# Side-chain substitutions in a nanobody against a transcription-repair-coupling factor domain protein

The target is a protein containing a transcription-repair-coupling factor domain, from a Prevotellaceae bacterium. The binder is a 112-residue nanobody, and its starting version finds no reliable position on the target. All structures and outcomes here come from computer modelling, with nothing measured at the bench.

Target sequence: MLLYRELDSLASQEQIEAFRQRMKDRFGDLPPEGEELLRIVPLRALGRKAGAERLVLRKRTMTLYFVANPDSPFYRSNTFGKIIDFATQSFQRCVLEETGGKRRMKIKDVPSVETALLTLRAMLGGEE

Starting nanobody: EVQLVESGGGLVQAGGSLRLSCVASGITGDIVLQAWYRQPPGNERDWVATIFVDYGNYADSVKGRFTVSRDNAKNTLYLQMNSLEPEDTATYYCWDHSRRIWGQGTLVTVSS

In silico complex, binder last:
């Protein structure tokens, strides 16, 4: 119970690593499901940094659903420029779509949370 | 069959302006993301500007000087280039992201 509440409060790689070490000290090595949960925390943070209101990872495809308001200043931001540049340079993997003013990006060949993290870090200029 | 044809290139003196056009023919479906790239002589192709629906984004080297726009009725992508510098000399290509096709290119030469 406390573990899930603490996971929601983690914000930095340092906090995540400290939490991981505490769990390892008390319970031994985390099972694969536990390690994946720890990877989801920074994934959510990076998704929000990329302007995604929603991030879905399914069937080796990561989908970023961007801020719903099409007039949002986000769409004129440097962050969105980096996203466009990534999509253009990675044209084999990326499709930007718009339906009814709603905008999203689908990124292929993302088989795991770890690959999703690496992809978002590369897209945003290497930040964690 | 979709084809992209660039035009509007030529010789211009530094400080001058040019407008490039990229006419798309054979389009079926929506146009969401298109871009301009350039290839300076002896160098690799560099990103210049991208239009997503109706937003333009620009490389730092051209921001404030270049404007990308699109006329959907004519299926034409434009690049308005102002305050041209010799460093802007390149072959300019248009790119359609959804269809993964390049145009043939149009040469821009900026003399000092």
């Amino acid at each position: 119970m406390l573990l899930y509440r603490e996971l929601d409060s983690l914000a930095s790689q340092e906090q995540i690593e400290a939490f991981r070490q505490r769990m390892k000290d008390r319970f031994g090595d985390l099972p694969p499901e536990g390690e994946e949960l720890l990877r989801i925390v920074p994934l959510r943070a990076l998704g929000r940094k990329a302007g995604a209101e929603r991030l879905v990872l399914r069937k080796r495809t990561m989908t970023l659903y961007f801020v719903a308001n099409p007039d949002s200043p986000f769409y004129r931001s440097n962050t969105f420029g980096k996203i466009i540049d990534f999509a253009t340079q990675s044209f084999q993997r990326c499709v930007l779509e718009e339906t009814g003013g709603k905008r999203r990006m689908k990124i292929k060949d993302v088989p795991s949370v770890e690959t999703a993290l690496l992809t978002l870090r590369a897209m945003l200029g290497g930040e964690e | 069959e979709v084809q992209l044809v660039e035009s509007g290139g030529g010789l211009v003196q530094a400080g001058g302006s040019l407008r490039l056009s990229c006419v798309a023919s054979g389009i079926t479906g929506d146009i969401v993301l298109q871009a301009w790239y350039r290839q300076p002589p002896g160098n690799e192709r560099d990103w210049v500007a991208t239009i997503f629906v109706d937003y333009g984004n620009y490389a730092d080297s051209v921001k404030g000087r270049f404007t990308v726009s699109r006329d959907n009725a004519k299926n034409t992508l434009y690049l308005q280039m102002n305050s041209l510098e010799p460093e802007d000399t390149a072959t300019y290509y248009c790119w359609d992201h959804s269809r993964r096709i390049w145009g043939q290119g149009t040469l821009v030469t900026v003399s000092s």

Residues are numbered sequentially along each chain, without an antibody numbering scheme. Each step is compared with the baseline, the best design so far.

## Step 1: L33I and Y55Q

Pairing L33I in CDR1 with Y55Q in CDR2 leaves predicted binding about the same. Neither version docks convincingly, so the comparison says little about these positions, and the baseline stands.

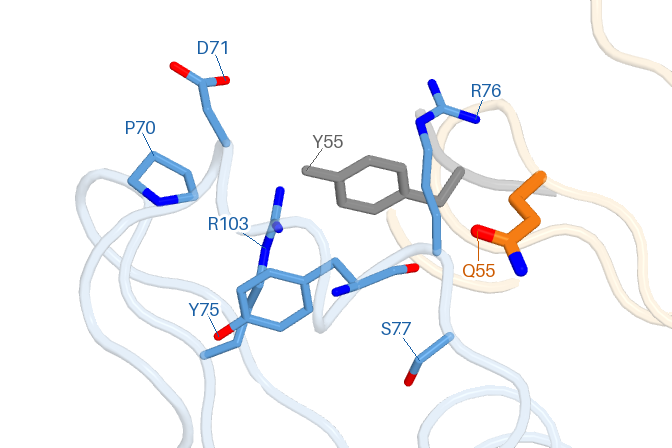
Y55Q near target Tyr75, Arg76 and Arg103, with the old side chain gray, the new one orange and target residues blue. The close-ups each come from a single predicted structure, whose polar contacts are dashed; the text follows the consensus of the predictions, so the two can differ.

## Step 2: H97N

H97N, in CDR3, is predicted to improve binding. The nanobody now takes a defined position, with Asn97 hydrogen bonding to the backbone of target Cys94 and Leu96 and resting against Val95. An amide can both donate and accept hydrogen bonds, which probably suits this exposed stretch of strand. H97N joins the baseline.

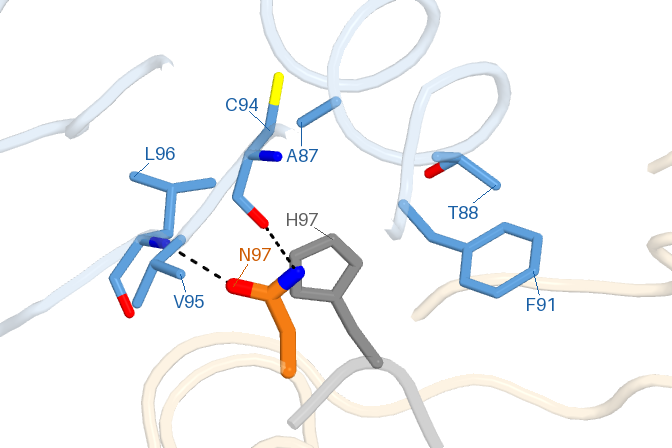
H97N with target Cys94, Val95 and Leu96.

## Step 3: N97K and S98T

The CDR3 pair N97K and S98T comes out behind in the prediction. Asn97 and Ser98 both bonded to the target strand's backbone, and the variant has no dependable placement. Lysine cannot reproduce an amide's bonding pattern, though threonine's extra methyl may share the blame. Both are dropped.

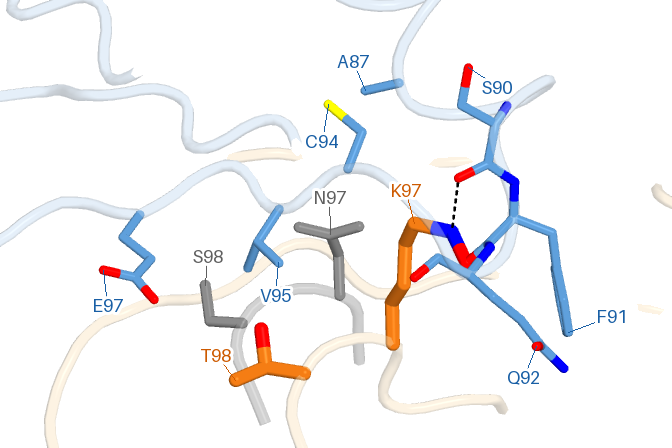
N97K and S98T near target Cys94, Val95 and Glu97.

## Step 4: L33V

L33V is expected to hurt. The binder's Leu33 lies against target Ile84 and Leu96, bridging a helix and a strand, and with valine the docking becomes uncertain. The shorter side chain may fail to span that gap, so leucine stays.

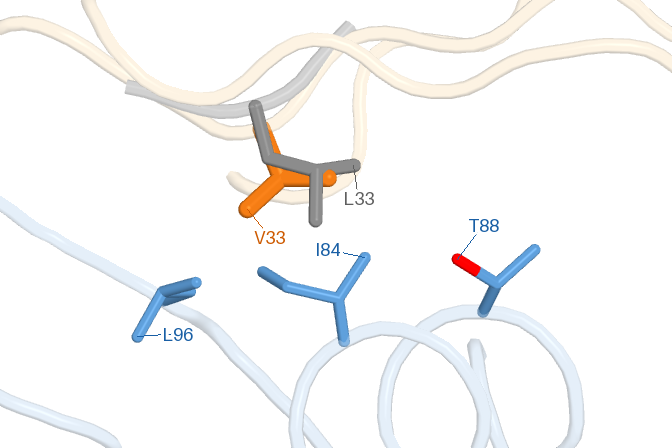
L33V with target Ile84, Thr88 and Leu96.

## Step 5: Y55T

Y55T makes no appreciable difference to the prediction. Tyr55 only grazes target Gly81, and threonine makes no lasting contact, so the ring appears to contribute little in this design. The baseline keeps tyrosine.

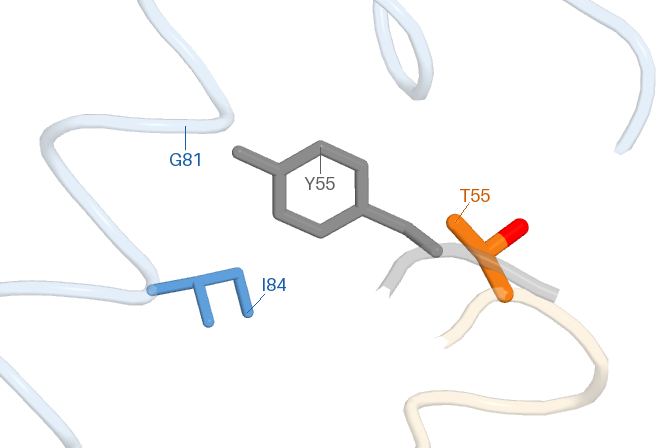
Y55T near target Gly81 and Ile84.

## Step 6: L33D and Y55G

With L33D and Y55G, the nanobody is predicted to bind far more weakly. It no longer settles on the target. Since Tyr55 was just replaced harmlessly, the likelier cause is a carboxylate facing hydrophobic target Ile84 and Leu96, although glycine could also loosen CDR2. Neither is kept.

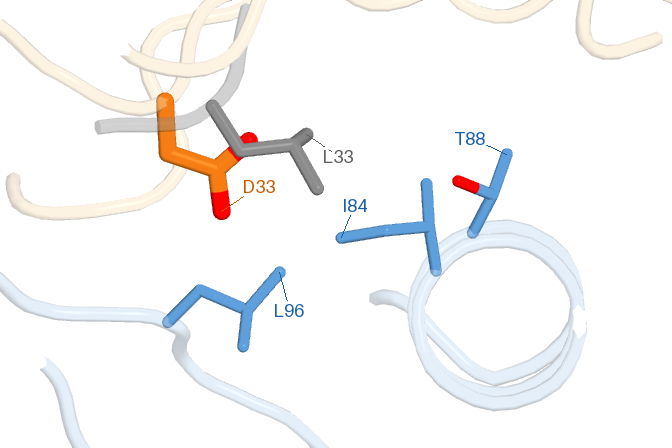
L33D with target Ile84, Thr88 and Leu96.

## Step 7: I31P

I31P, in CDR1, comes out ahead in the prediction. Neither residue holds a steady contact with the target, so the effect seems indirect, perhaps through proline restricting the loop's shape. The binder's Asp30 is no longer close to the like-charged target Glu98. Its Arg100 gains a hydrogen bond to the target Cys94 backbone, while Ser98 loses its bond to Leu96. I31P is carried forward.

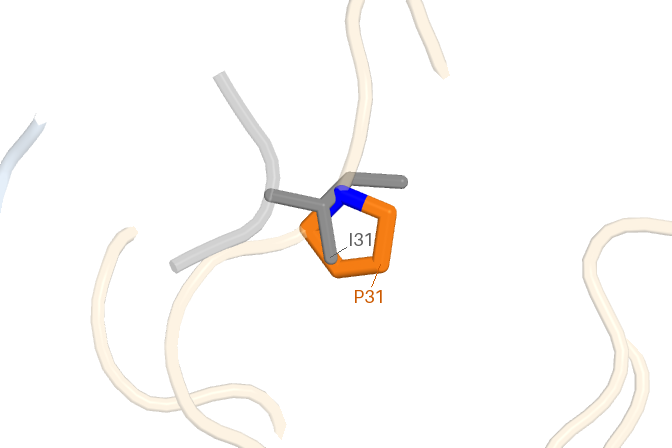
I31P, with no target residue near enough to draw.

## Step 8: L33R and F52L

Combining L33R with F52L is predicted to impair binding severely. Phe52, in CDR2, sits against target Phe80, Leu96 and Arg103, sharing Leu96 with the binder's Leu33. The variant has no reliable placement, plausibly because it adds charge to this hydrophobic cluster while removing a ring. The two effects cannot be separated, and the baseline holds.

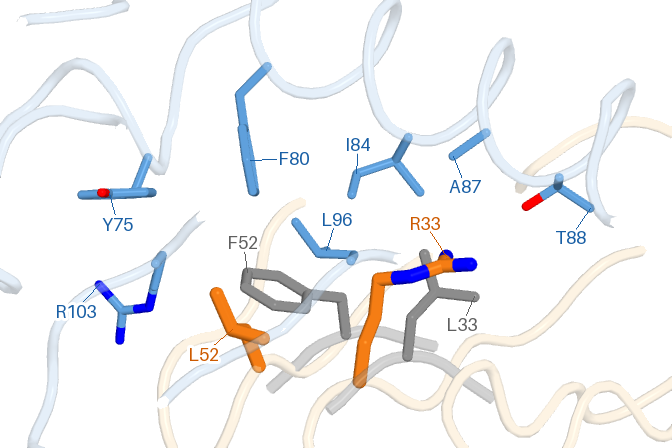
F52L and L33R with target Phe80, Ile84, Leu96 and Arg103.

## Step 9: L33Y and F52I

L33Y with F52I falls far behind in the prediction. The same cluster is altered, this time without charge, and the docking is again uncertain. Tyrosine may crowd target Ile84 and Leu96, or isoleucine may cover Phe80 less well than a flat ring. Both are discarded.

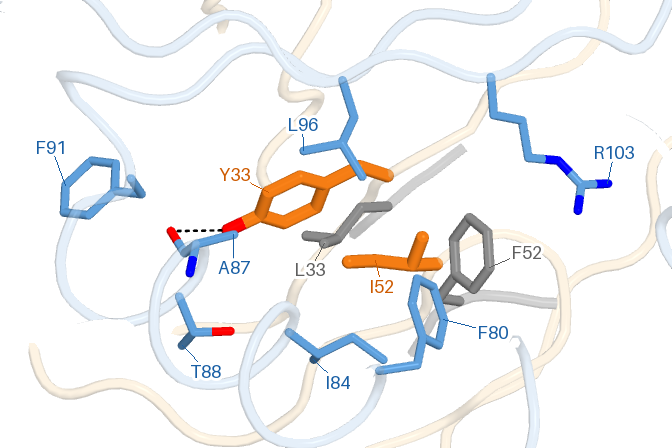
F52I and L33Y with target Phe80, Ile84, Leu96 and Arg103.

## Step 10: W95L

W95L, in CDR3, is predicted to weaken binding. Trp95 rests on Phe91 in a target loop, whereas leucine makes no persistent contact. The binder's Tyr37 also leaves Phe91, Asn97 loses its bond to Cys94, and Arg100 comes off Val95. New contacts from Tyr37 and Thr50 to the target helix evidently do not compensate, and tryptophan stays.

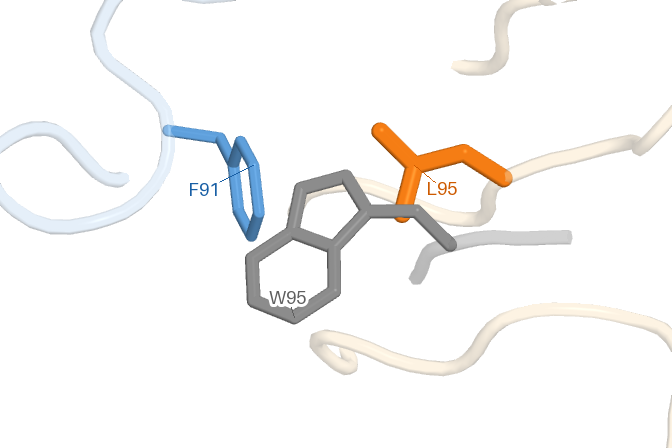
W95L beside target Phe91.

## Step 11: W95K

W95K is expected to hurt badly. The contact with target Phe91 gives way to a complex with no trustworthy arrangement. Taken with the leucine result, this suggests that a broad ring matters here and that charge adds a further cost. The baseline is unchanged.

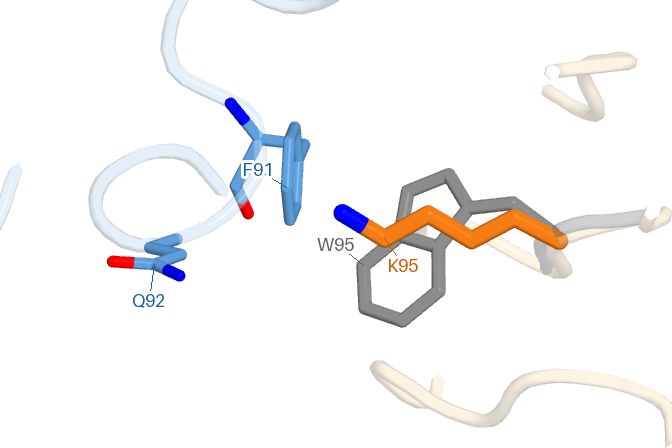
W95K, laid onto the earlier design's pose, near target Phe91 and Gln92.

## Step 12: S98N

The S98N variant is predicted to bind more weakly. Ser98 only brushes target Val95 and Leu96, while asparagine forms a hydrogen bond to the Leu96 backbone. However, the binder's Arg100 loses its bond to Cys94 and its contact with Val95. The new bond seems to come at a neighbor's expense, so serine remains.

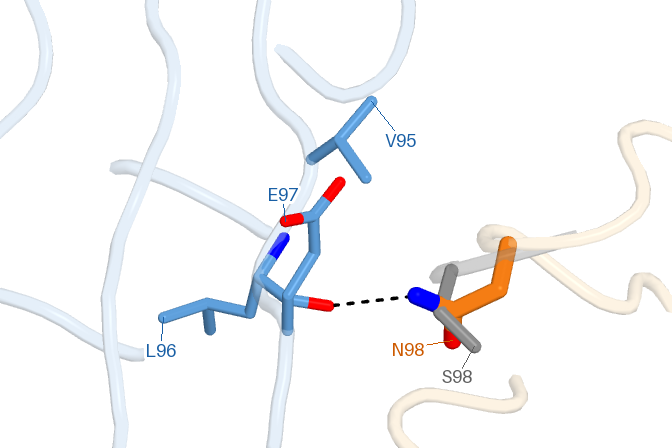
S98N with target Val95, Leu96 and Glu97.

## Step 13: V53I and R100K

Together, V53I in CDR2 and R100K in CDR3 come out behind in the prediction. Ile53 makes fuller contact with target Arg103 than valine did. Lys100 keeps arginine's backbone bonds to target Phe91 and Cys94 and avoids its closeness to the positive Lys108, but gives up the Gln92 bond and the packing against Gln92 and Val95. Losing the broad guanidinium group may be the cost, though neither substitution is tested alone. Both are set aside.

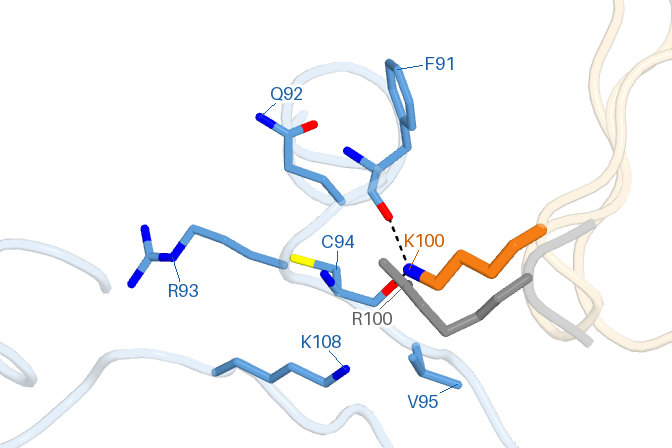
R100K with target Phe91, Gln92, Cys94, Val95 and Lys108.

## Step 14: V53L and N57K

With V53L and N57K in CDR2, the nanobody is predicted to bind much more tightly. Val53 skimmed target Arg103, whereas Leu53 lies against Arg76. Asn57's hydrogen bond to target Asp85 becomes a salt bridge from Lys57, whose long chain also runs along Gly81 and Ile84.

The binder's Phe52 now reaches target Tyr75, and Tyr55 bonds to that residue's backbone. These gains on the helical surface appear to outweigh Tyr55's lost touch on Gly81 and Arg100's lost Cys94 bond and Gln92 packing. The pair shares the credit and enters the baseline.

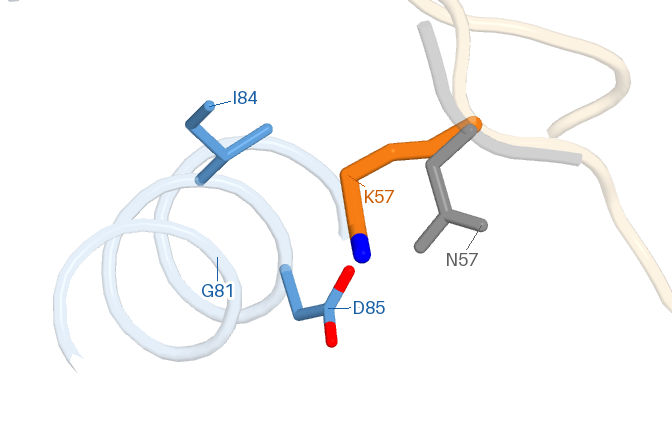
N57K with target Gly81, Ile84 and Asp85.

## Step 15: D30T and L33M

D30T and L33M, both in CDR1, are predicted to impair binding sharply. Position 30 has no stable target contact either way. Met33 retains target Ile84 and Leu96 and adds Ala87, but the binder's Leu53 leaves Arg76 and Tyr55 leaves Ile84. The pair is not adopted.

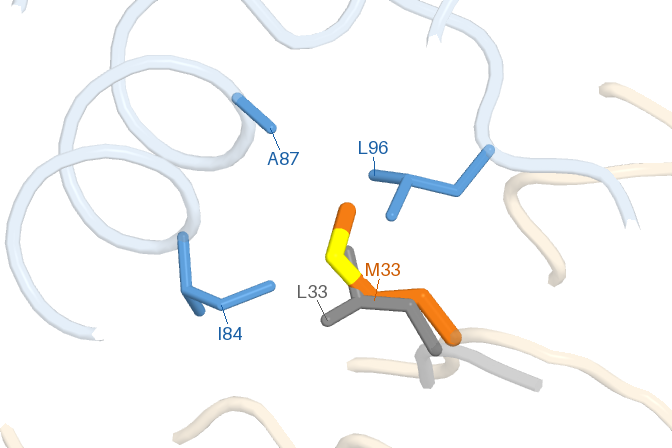
L33M with target Ile84, Ala87 and Leu96.

## Step 16: L33M

L33M alone also lands far behind in the prediction, so it is enough to explain the previous result. Methionine again reaches target Ala87, and the binder's Val32 again meets Glu97 and Glu98. In CDR2, Leu53 trades target Arg76 for Arg103, Tyr55 loses its Tyr75 bond, and Lys57 leaves Gly81. The longer side chain may shift the nanobody away from its helical contacts. Leucine is retained.

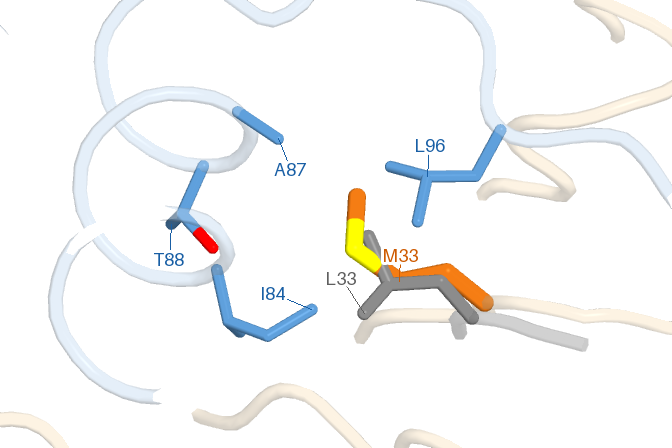
L33M with target Ile84, Ala87, Thr88 and Leu96.

## Step 17: K57S

K57S is expected to hurt. Serine still hydrogen bonds to target Asp85 but lacks the salt bridge and the packing along Gly81 and Ile84. Although Leu53 picks up target Tyr75 and Phe80, Leu33 loses Ile84, Phe52 loses Tyr75, and Tyr37 loses its bond to Thr88. Lysine's charge and length probably both contribute, and it stays.

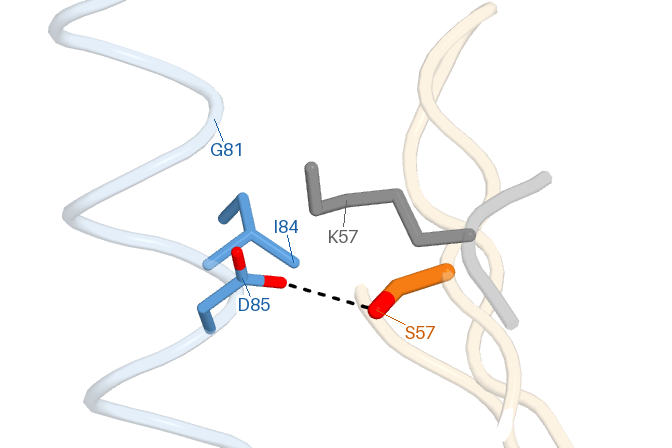
K57S with target Gly81, Ile84 and Asp85.

## What the predictions favor against this target

The best design is the one from step 14, carrying I31P, V53L, N57K and H97N. It comes out far ahead of the start in the prediction, with a confidently modelled interface.

Final nanobody: EVQLVESGGGLVQAGGSLRLSCVASGITGDPVLQAWYRQPPGNERDWVATIFLDYGKYADSVKGRFTVSRDNAKNTLYLQMNSLEPEDTATYYCWDNSRRIWGQGTLVTVSS

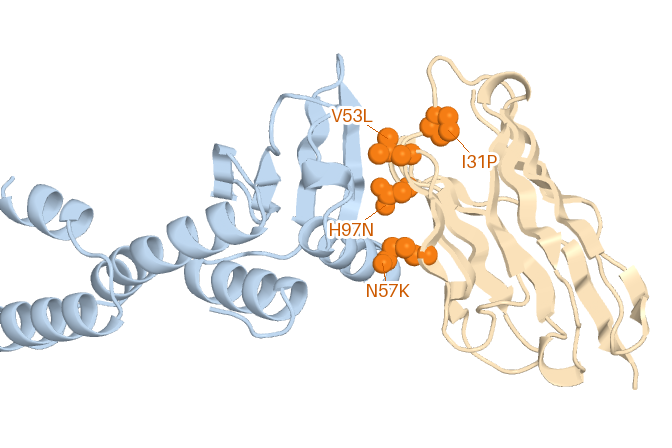
The final complex, with the target pale blue, the binder pale orange and the substituted side chains as orange spheres.

At the center, the predictions favor a hydrophobic fit to target Phe80, Ile84 and Leu96, supplied by the binder's Leu33 and Phe52. Position 33 prefers leucine to both shorter valine and longer methionine. Phe52 is replaced only alongside Leu33, so its case rests mainly on its contacts.

Along the target's strand and adjoining loop, they favor an amide at binder position 97 for backbone bonding, a small serine at 98 and probably arginine at 100. Tryptophan is preferred at 95, although in the final model it is the framework's Tyr37 and Trp102 that cover target Phe91.

On the helical surface, they favor a long, positive side chain at binder position 57 to meet target Asp85, accompanied by Leu53 against Arg76. The binder's Asp54 also forms a salt bridge with Arg76, while Tyr37, Trp47 and Thr50 surround target Thr88. Proline at binder position 31 appears to help without direct contact.

The models argue against putting charge into the hydrophobic center, removing the ring at binder position 95, or gaining one local contact at the cost of established ones nearby.